# A nanobody against a Gluconobacter GH32 domain

This site asks a binder to cover nonpolar side chains and exposed backbone while accommodating both acidic and basic groups close together. It lies on the strands and adjoining loops of a GH32 C-terminal domain-containing protein from Gluconobacter.

Target: MAWKLPDSVADCTDFADAVLELQLIIGPDGDVAVLTVAATEDGMFGTEILYDPTRRELVVDRSRSGVLVPDTTFTTRHVAPLSPQDGVVRLRVIVDRSSVEIFAADGLVRMTEVVFPPPHATTVTLGSYAGSACFRSVKARWFR

Starting nanobody: EVQLVESGGGLVQAGGSLRLSCVASGITISDYPMAWYRQPPGNERDWVATIRYDMTFYADSVKGRFTVSRDNAKNTLYLQMNSLEPEDTATYYCWDRDNNIWGQGTLVTVSS

Backbone model:
């Protein structure tokens, strides 16, 4: 069975002012983990936070986050090097109405994105390219 | 030059099953969010299902009965429809969200 969390990690009803903390356990197959925040329930929009264990890169891709100008993918995708510690990547993600902040490596890696999600884009999903990414210790907390 | 061609529609009795196919060209579907929509006669298009990477999403009206999937080797998106009801009667379309490209549609008629 691929390691998936329920679609309803966000059964807390509103992620507009939420903090997510999770651990990504790096598996041997090199699958890319995909955390999508500020997402719509139909799966069409969201801000993607990806970890590629083969490249050891944390990627934030806002190209599908909402009504952005779609012709400049360079400004919608930001990459930071990130090595796992003891086979684990720890992420803290703060989701606001118009921003997503990602902290990794105890704050040494920080990424902040301005986003323009459509109405009711309050869903969080966890997934992967091949369905084998492993997420543990997922916590969602109301920020403020 | 993205093209999407649906097939597999037809007439089926209530309680029956059909599998729809959407063959894509000009894109690799494993890289793109793809969706099924349906348009009942005289009504607007309604979202049915989405596949994105290994994640699937369903409208409440079809959860547990419909399954979206894809075959990367054939560059084909599928919709398995089980326990069909007359209200599932519609023209079904596949949609490439990123390119905003629709197929021509395939008609499904569910009789009582």

Numbering is sequential along each chain, with no antibody scheme applied. All structures and effects came from comparing computer predictions, and none was measured. Each round changed the working design, meaning the best one up to that point.

## Around the G43 loop and E48

Round 1 tried F57->W + R97->K. Binder F57, in CDR2, lay against target D42, G43 and T125, while CDR3's R97 touched M44 and F45 and hydrogen-bonded to the M44 backbone. Our calculations indicated that the pair disfavored complex formation. W57 traded T125 for K4, K97 lacked the hydrogen bond, and binder R52 lost its bond to the G43 backbone. Either change could have been responsible.

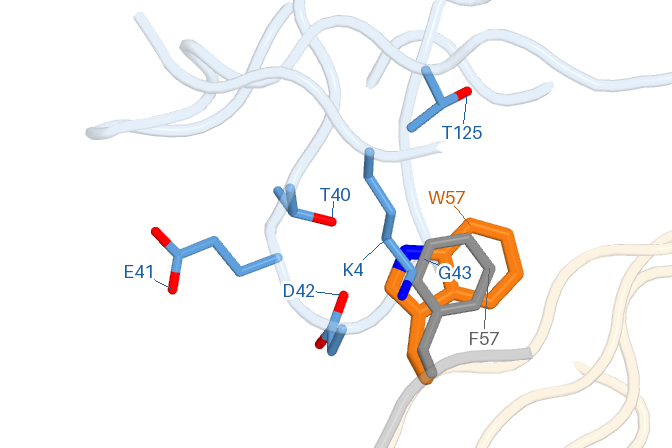
F57->W near target D42, G43 and T125, with the old side chain gray, the new one orange and target residues blue. These views use one predicted model apiece and draw its polar contacts as dashes; a bond that most other predictions lack is treated as absent in the text.

Round 2 tried R52->Y in CDR2, where the arginine formed a salt bridge with target E48 and a hydrogen bond to the G43 backbone. The model expected diminished binding. Y52 hydrogen-bonded to target E48 and R64, but the neighboring binder Y53 lost its own bond to E48. A neutral hydroxyl probably replaced the charge pair only in part.

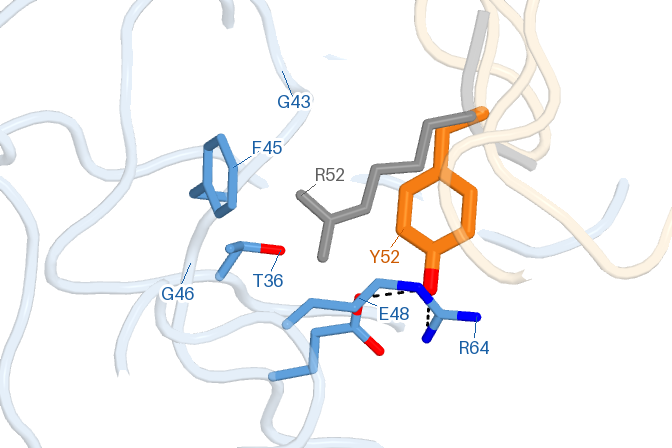
R52->Y with target G43, E48 and R64.

Round 3 tested R52->F, replacing the same partner of E48 and G43. Put simply, this binder was predicted to stick far less tightly. F52 rested against E48 with no polar bond, and Y53 again lost its bond there. The contrast with tyrosine suggested that this carboxylate needs a hydrogen-bond donor from position 52.

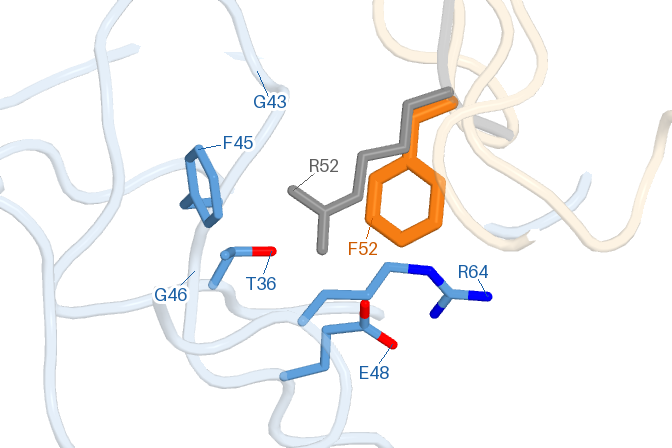
R52->F with target G43, E48 and R64.

## The V34 and Y129 surface and the S128 strand

Round 4 combined Y53->G + D98->E. Binder Y53 touched target V34 and Y129 and hydrogen-bonded to E48, while D98 in CDR3 formed a salt bridge with R64. Predicted affinity worsened sharply. The model could not place the binder reliably, so no new contacts could be read. Losing the ring was a plausible cause, though not an isolated one.

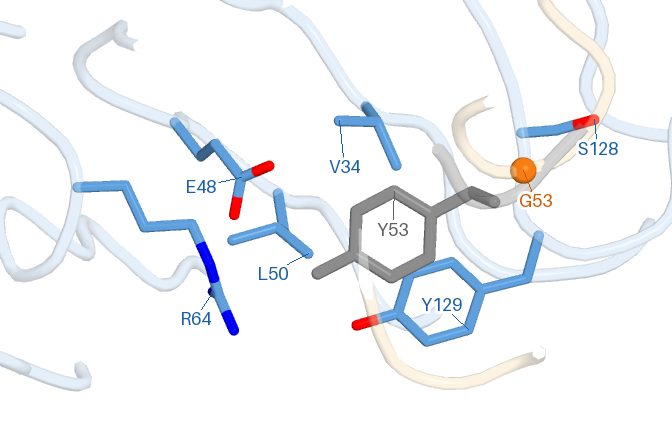
Y53->G with target V34, E48 and Y129.

Round 5 paired R52->Y + D54->T. R52 bridged to target E48, and CDR2's D54 touched S128 and G131, with a backbone-to-backbone hydrogen bond to S128. Relative to the working design, computed affinity was lowered. T54 kept that bond, added another to the S128 backbone and touched A130, while Y52 behaved as before. Since R52->Y was unfavorable alone, this said little about threonine.

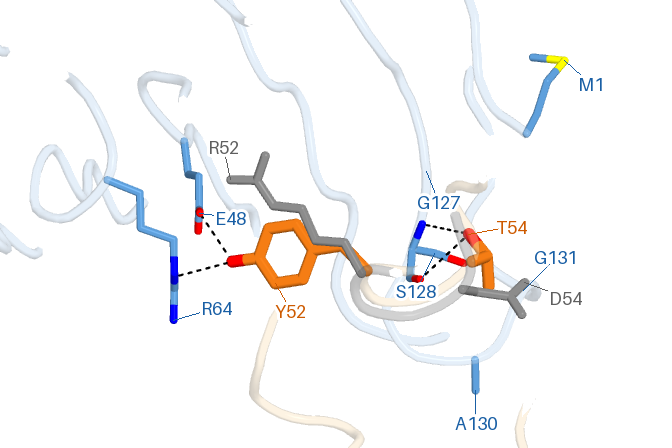
R52->Y + D54->T with target E48, R64, S128 and A130.

Round 6 introduced A35->R + Y53->S. Binder A35, in CDR1, only grazed target M44, whereas Y53 spanned V34, E48 and Y129. The pair greatly lowered predicted affinity. No dependable binding geometry emerged. Arginine may have crowded M44, serine may have left the tyrosine's surface uncovered, or both.

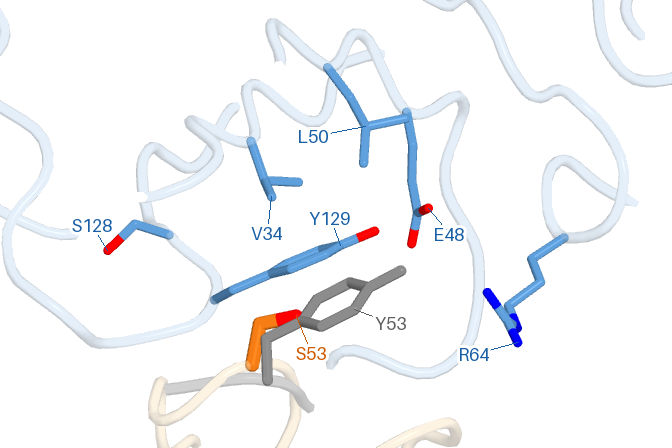
Y53->S, overlaid on the earlier design's pose, with target V34, E48 and Y129.

Round 7 made the single change D54->N, at the residue lying against target S128 and G131. The calculations indicated that it favored complex formation, and it joined the working design. N54 kept the backbone pairing with S128, added a hydrogen bond to that residue's backbone and touched A130. An amide is about the size of a carboxylate but can donate hydrogen bonds, which likely suited this strand edge.

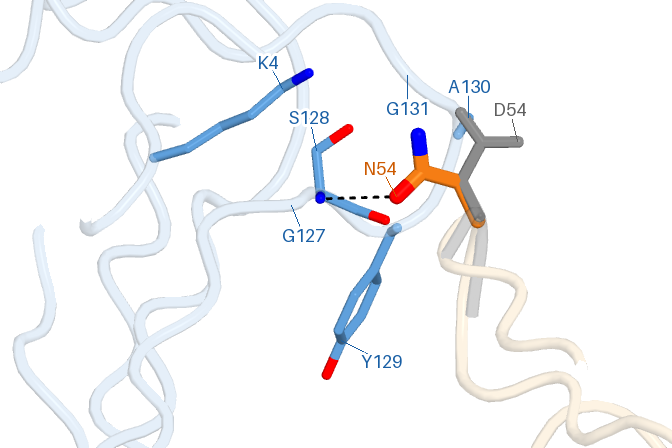
D54->N with target S128, A130 and G131.

Round 8 tested Y53->R, replacing the ring that met target V34, E48 and Y129. The model expected greatly diminished binding. R53 formed a salt bridge with E48 and still touched Y129, but it left V34 and sat near the like charge of target R64. Binder N54 also lost its backbone pairing with S128. The new bridge apparently could not offset repulsion and a poorer fit.

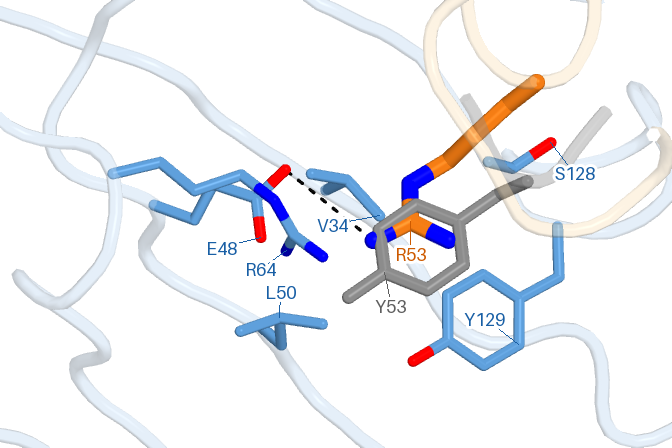
Y53->R with target V34, E48, R64 and Y129.

## The M44 and R64 side and its CDR2 neighbors

Round 9 tried N54->L + D98->Y. Binder N54 hydrogen-bonded to target S128, and D98 paired with R64. This binder was predicted to stick much less tightly. Its placement was too uncertain to assign contacts. Both changes replaced small polar side chains with bulkier ones, and their effects could not be separated.

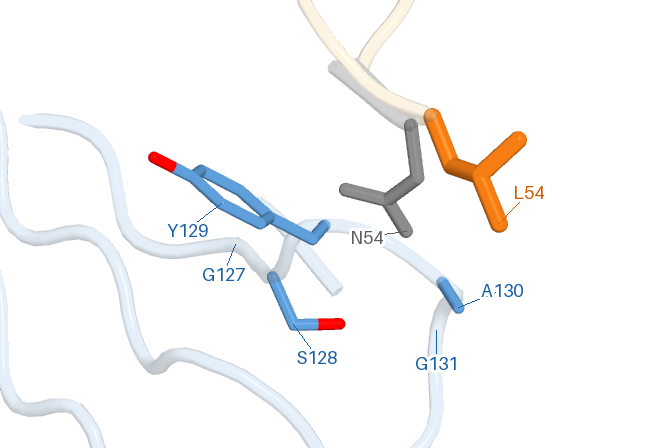
N54->L with target S128, A130 and G131.

Round 10 tried P33->L + D98->N. CDR1's P33 touched target R64, with which D98 formed its salt bridge. Predicted affinity improved, and both changes were carried forward. L33 reached M44 as well as R64, and binder M55 gained contact with V34. N98 made no consistent contact, R52 lost its bond to G43, and Y53 moved off E48. Added nonpolar contact may have outweighed these polar losses.

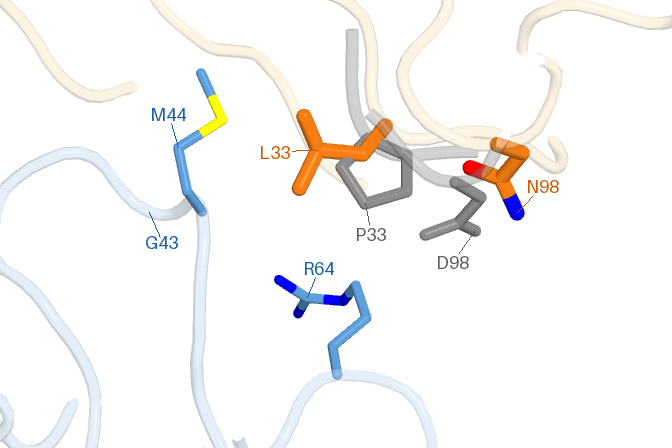
P33->L + D98->N with target G43, M44 and R64.

Round 11 combined F57->V + R97->Y. Binder F57 covered target D42, G43 and T125, and R97 held the M44 backbone. Computed affinity fell far below that of the working design. V57 reached only D42, and Y97 left M44 for R64. Binder Y53 gained a hydrogen bond to Y129 but lost V34, and N54 lost its hydrogen bonds to S128. Together the changes appeared to unseat CDR2.

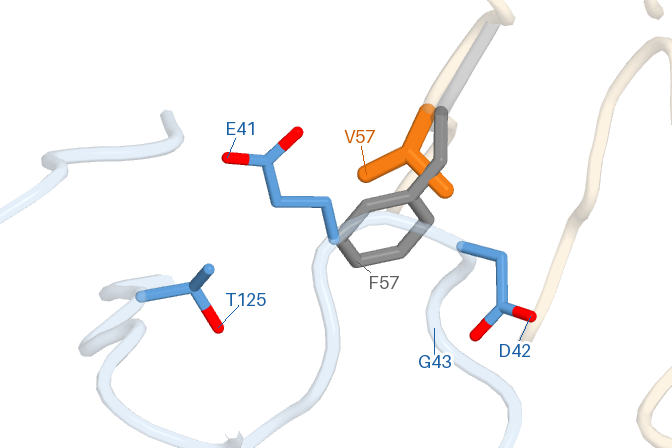
F57->V with target D42, G43 and T125.

Round 12 made the reversion L33->P, replacing the leucine that touched target M44 and R64 while keeping N98. It greatly lowered predicted affinity. P33 touched only R64, and binder M55 lost V34, although the R52 bond to G43 and the Y53 bond to E48 returned. This isolated leucine as important alongside N98, probably through its nonpolar contact. It did not show whether D98->N helped.

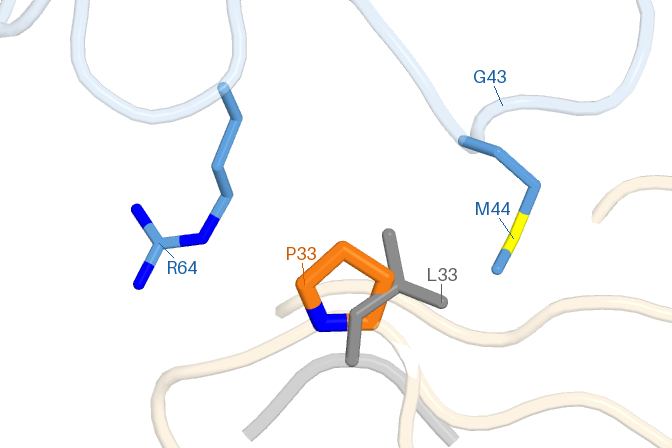
L33->P with target G43, M44 and R64.

## From V34 to the S128 strand

Round 13 tested A35->Y + Y53->K. Binder A35 sat at the fringe of target M44, and Y53 lay against V34 and Y129. The calculations indicated that the pair strongly disfavored complex formation. The model found no trustworthy arrangement. Lysine may have shared arginine's problems at position 53, but crowding at 35 was also possible.

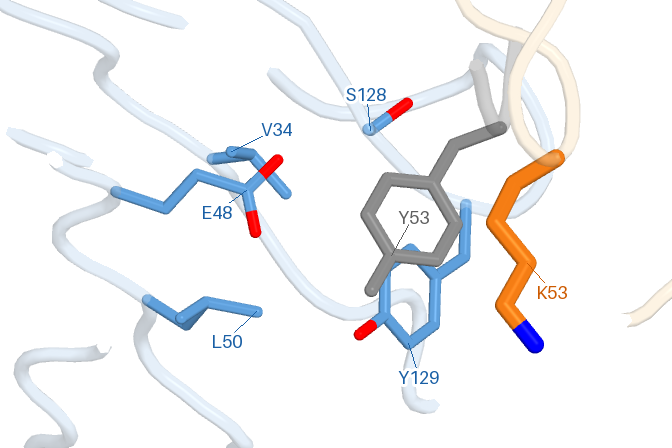
Y53->K with target V34, E48 and Y129.

Round 14 tried N54->L + M55->Y. Binder N54 bonded to target S128, and its CDR2 neighbor M55 touched V34 and G127. The model expected far weaker binding. Again the pose was unresolved. Leucine's side chain cannot hydrogen-bond, and tyrosine may fit poorly where flexible methionine lay, but neither was tested alone.

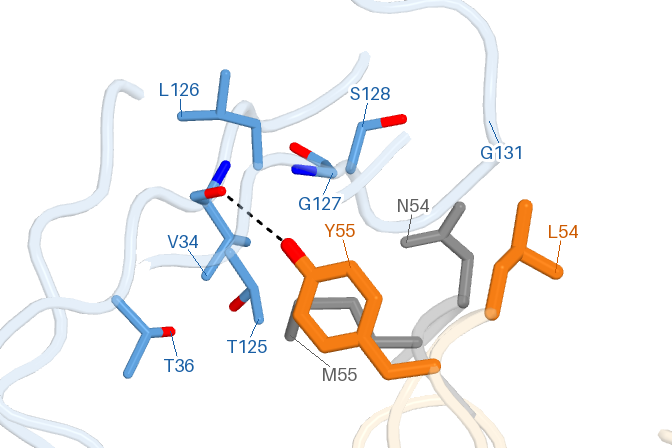
N54->L + M55->Y with target V34, G127 and S128.

Round 15 paired R52->N + N54->E. Binder R52 bridged to target E48, close to the like-charged R64, and N54 paired with the S128 backbone. The binder was predicted to stick less tightly. N52 and Y53 hydrogen-bonded to E48, and E54 to the M1 and S128 backbones. However, the salt bridge, the backbone-to-backbone pairing and M55's contact with V34 were gone, and any of these losses could have mattered.

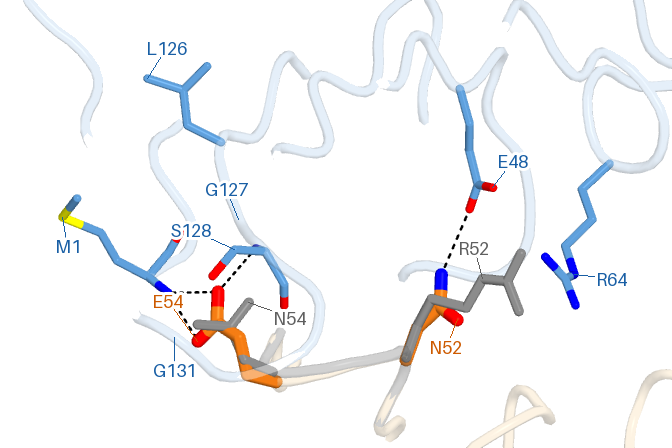
R52->N + N54->E with target M1, E48, R64 and S128.

## What the site favors

The best design, from round 10, carried P33->L + D54->N + D98->N. Its predicted binding was far better than the starting nanobody's, with a confidently modelled interface.

Final nanobody: EVQLVESGGGLVQAGGSLRLSCVASGITISDYLMAWYRQPPGNERDWVATIRYNMTFYADSVKGRFTVSRDNAKNTLYLQMNSLEPEDTATYYCWDRNNNIWGQGTLVTVSS

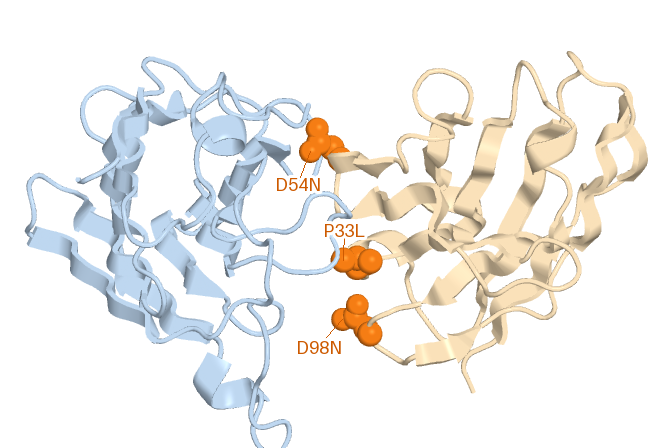
The final complex, with the target pale blue, the binder pale orange and side chains that differ from the start as orange spheres.

The predictions favored a CDR2 with arginine at 52 to pair with target E48, tyrosine at 53 to cover V34 and Y129, and a small polar donor, asparagine, at 54 along the S128 backbone. In CDR1, they favored nonpolar leucine at 33, reaching target M44, which binder Y37, W95 and R97 also contacted. The salt bridge from position 98 to target R64 was dispensable with L33 present.

Binder M55, F57 and R97 seemed worth keeping, although they were only changed in pairs. W47 and T50, which met target D42, were untested.

The predictions argued against a side chain with no donor at 52, arginine at 53 beside target R64, and proline at 33 alongside N98. Less certainly, they discouraged small residues or lysine at 53, leucine at 54 and bulk at 35.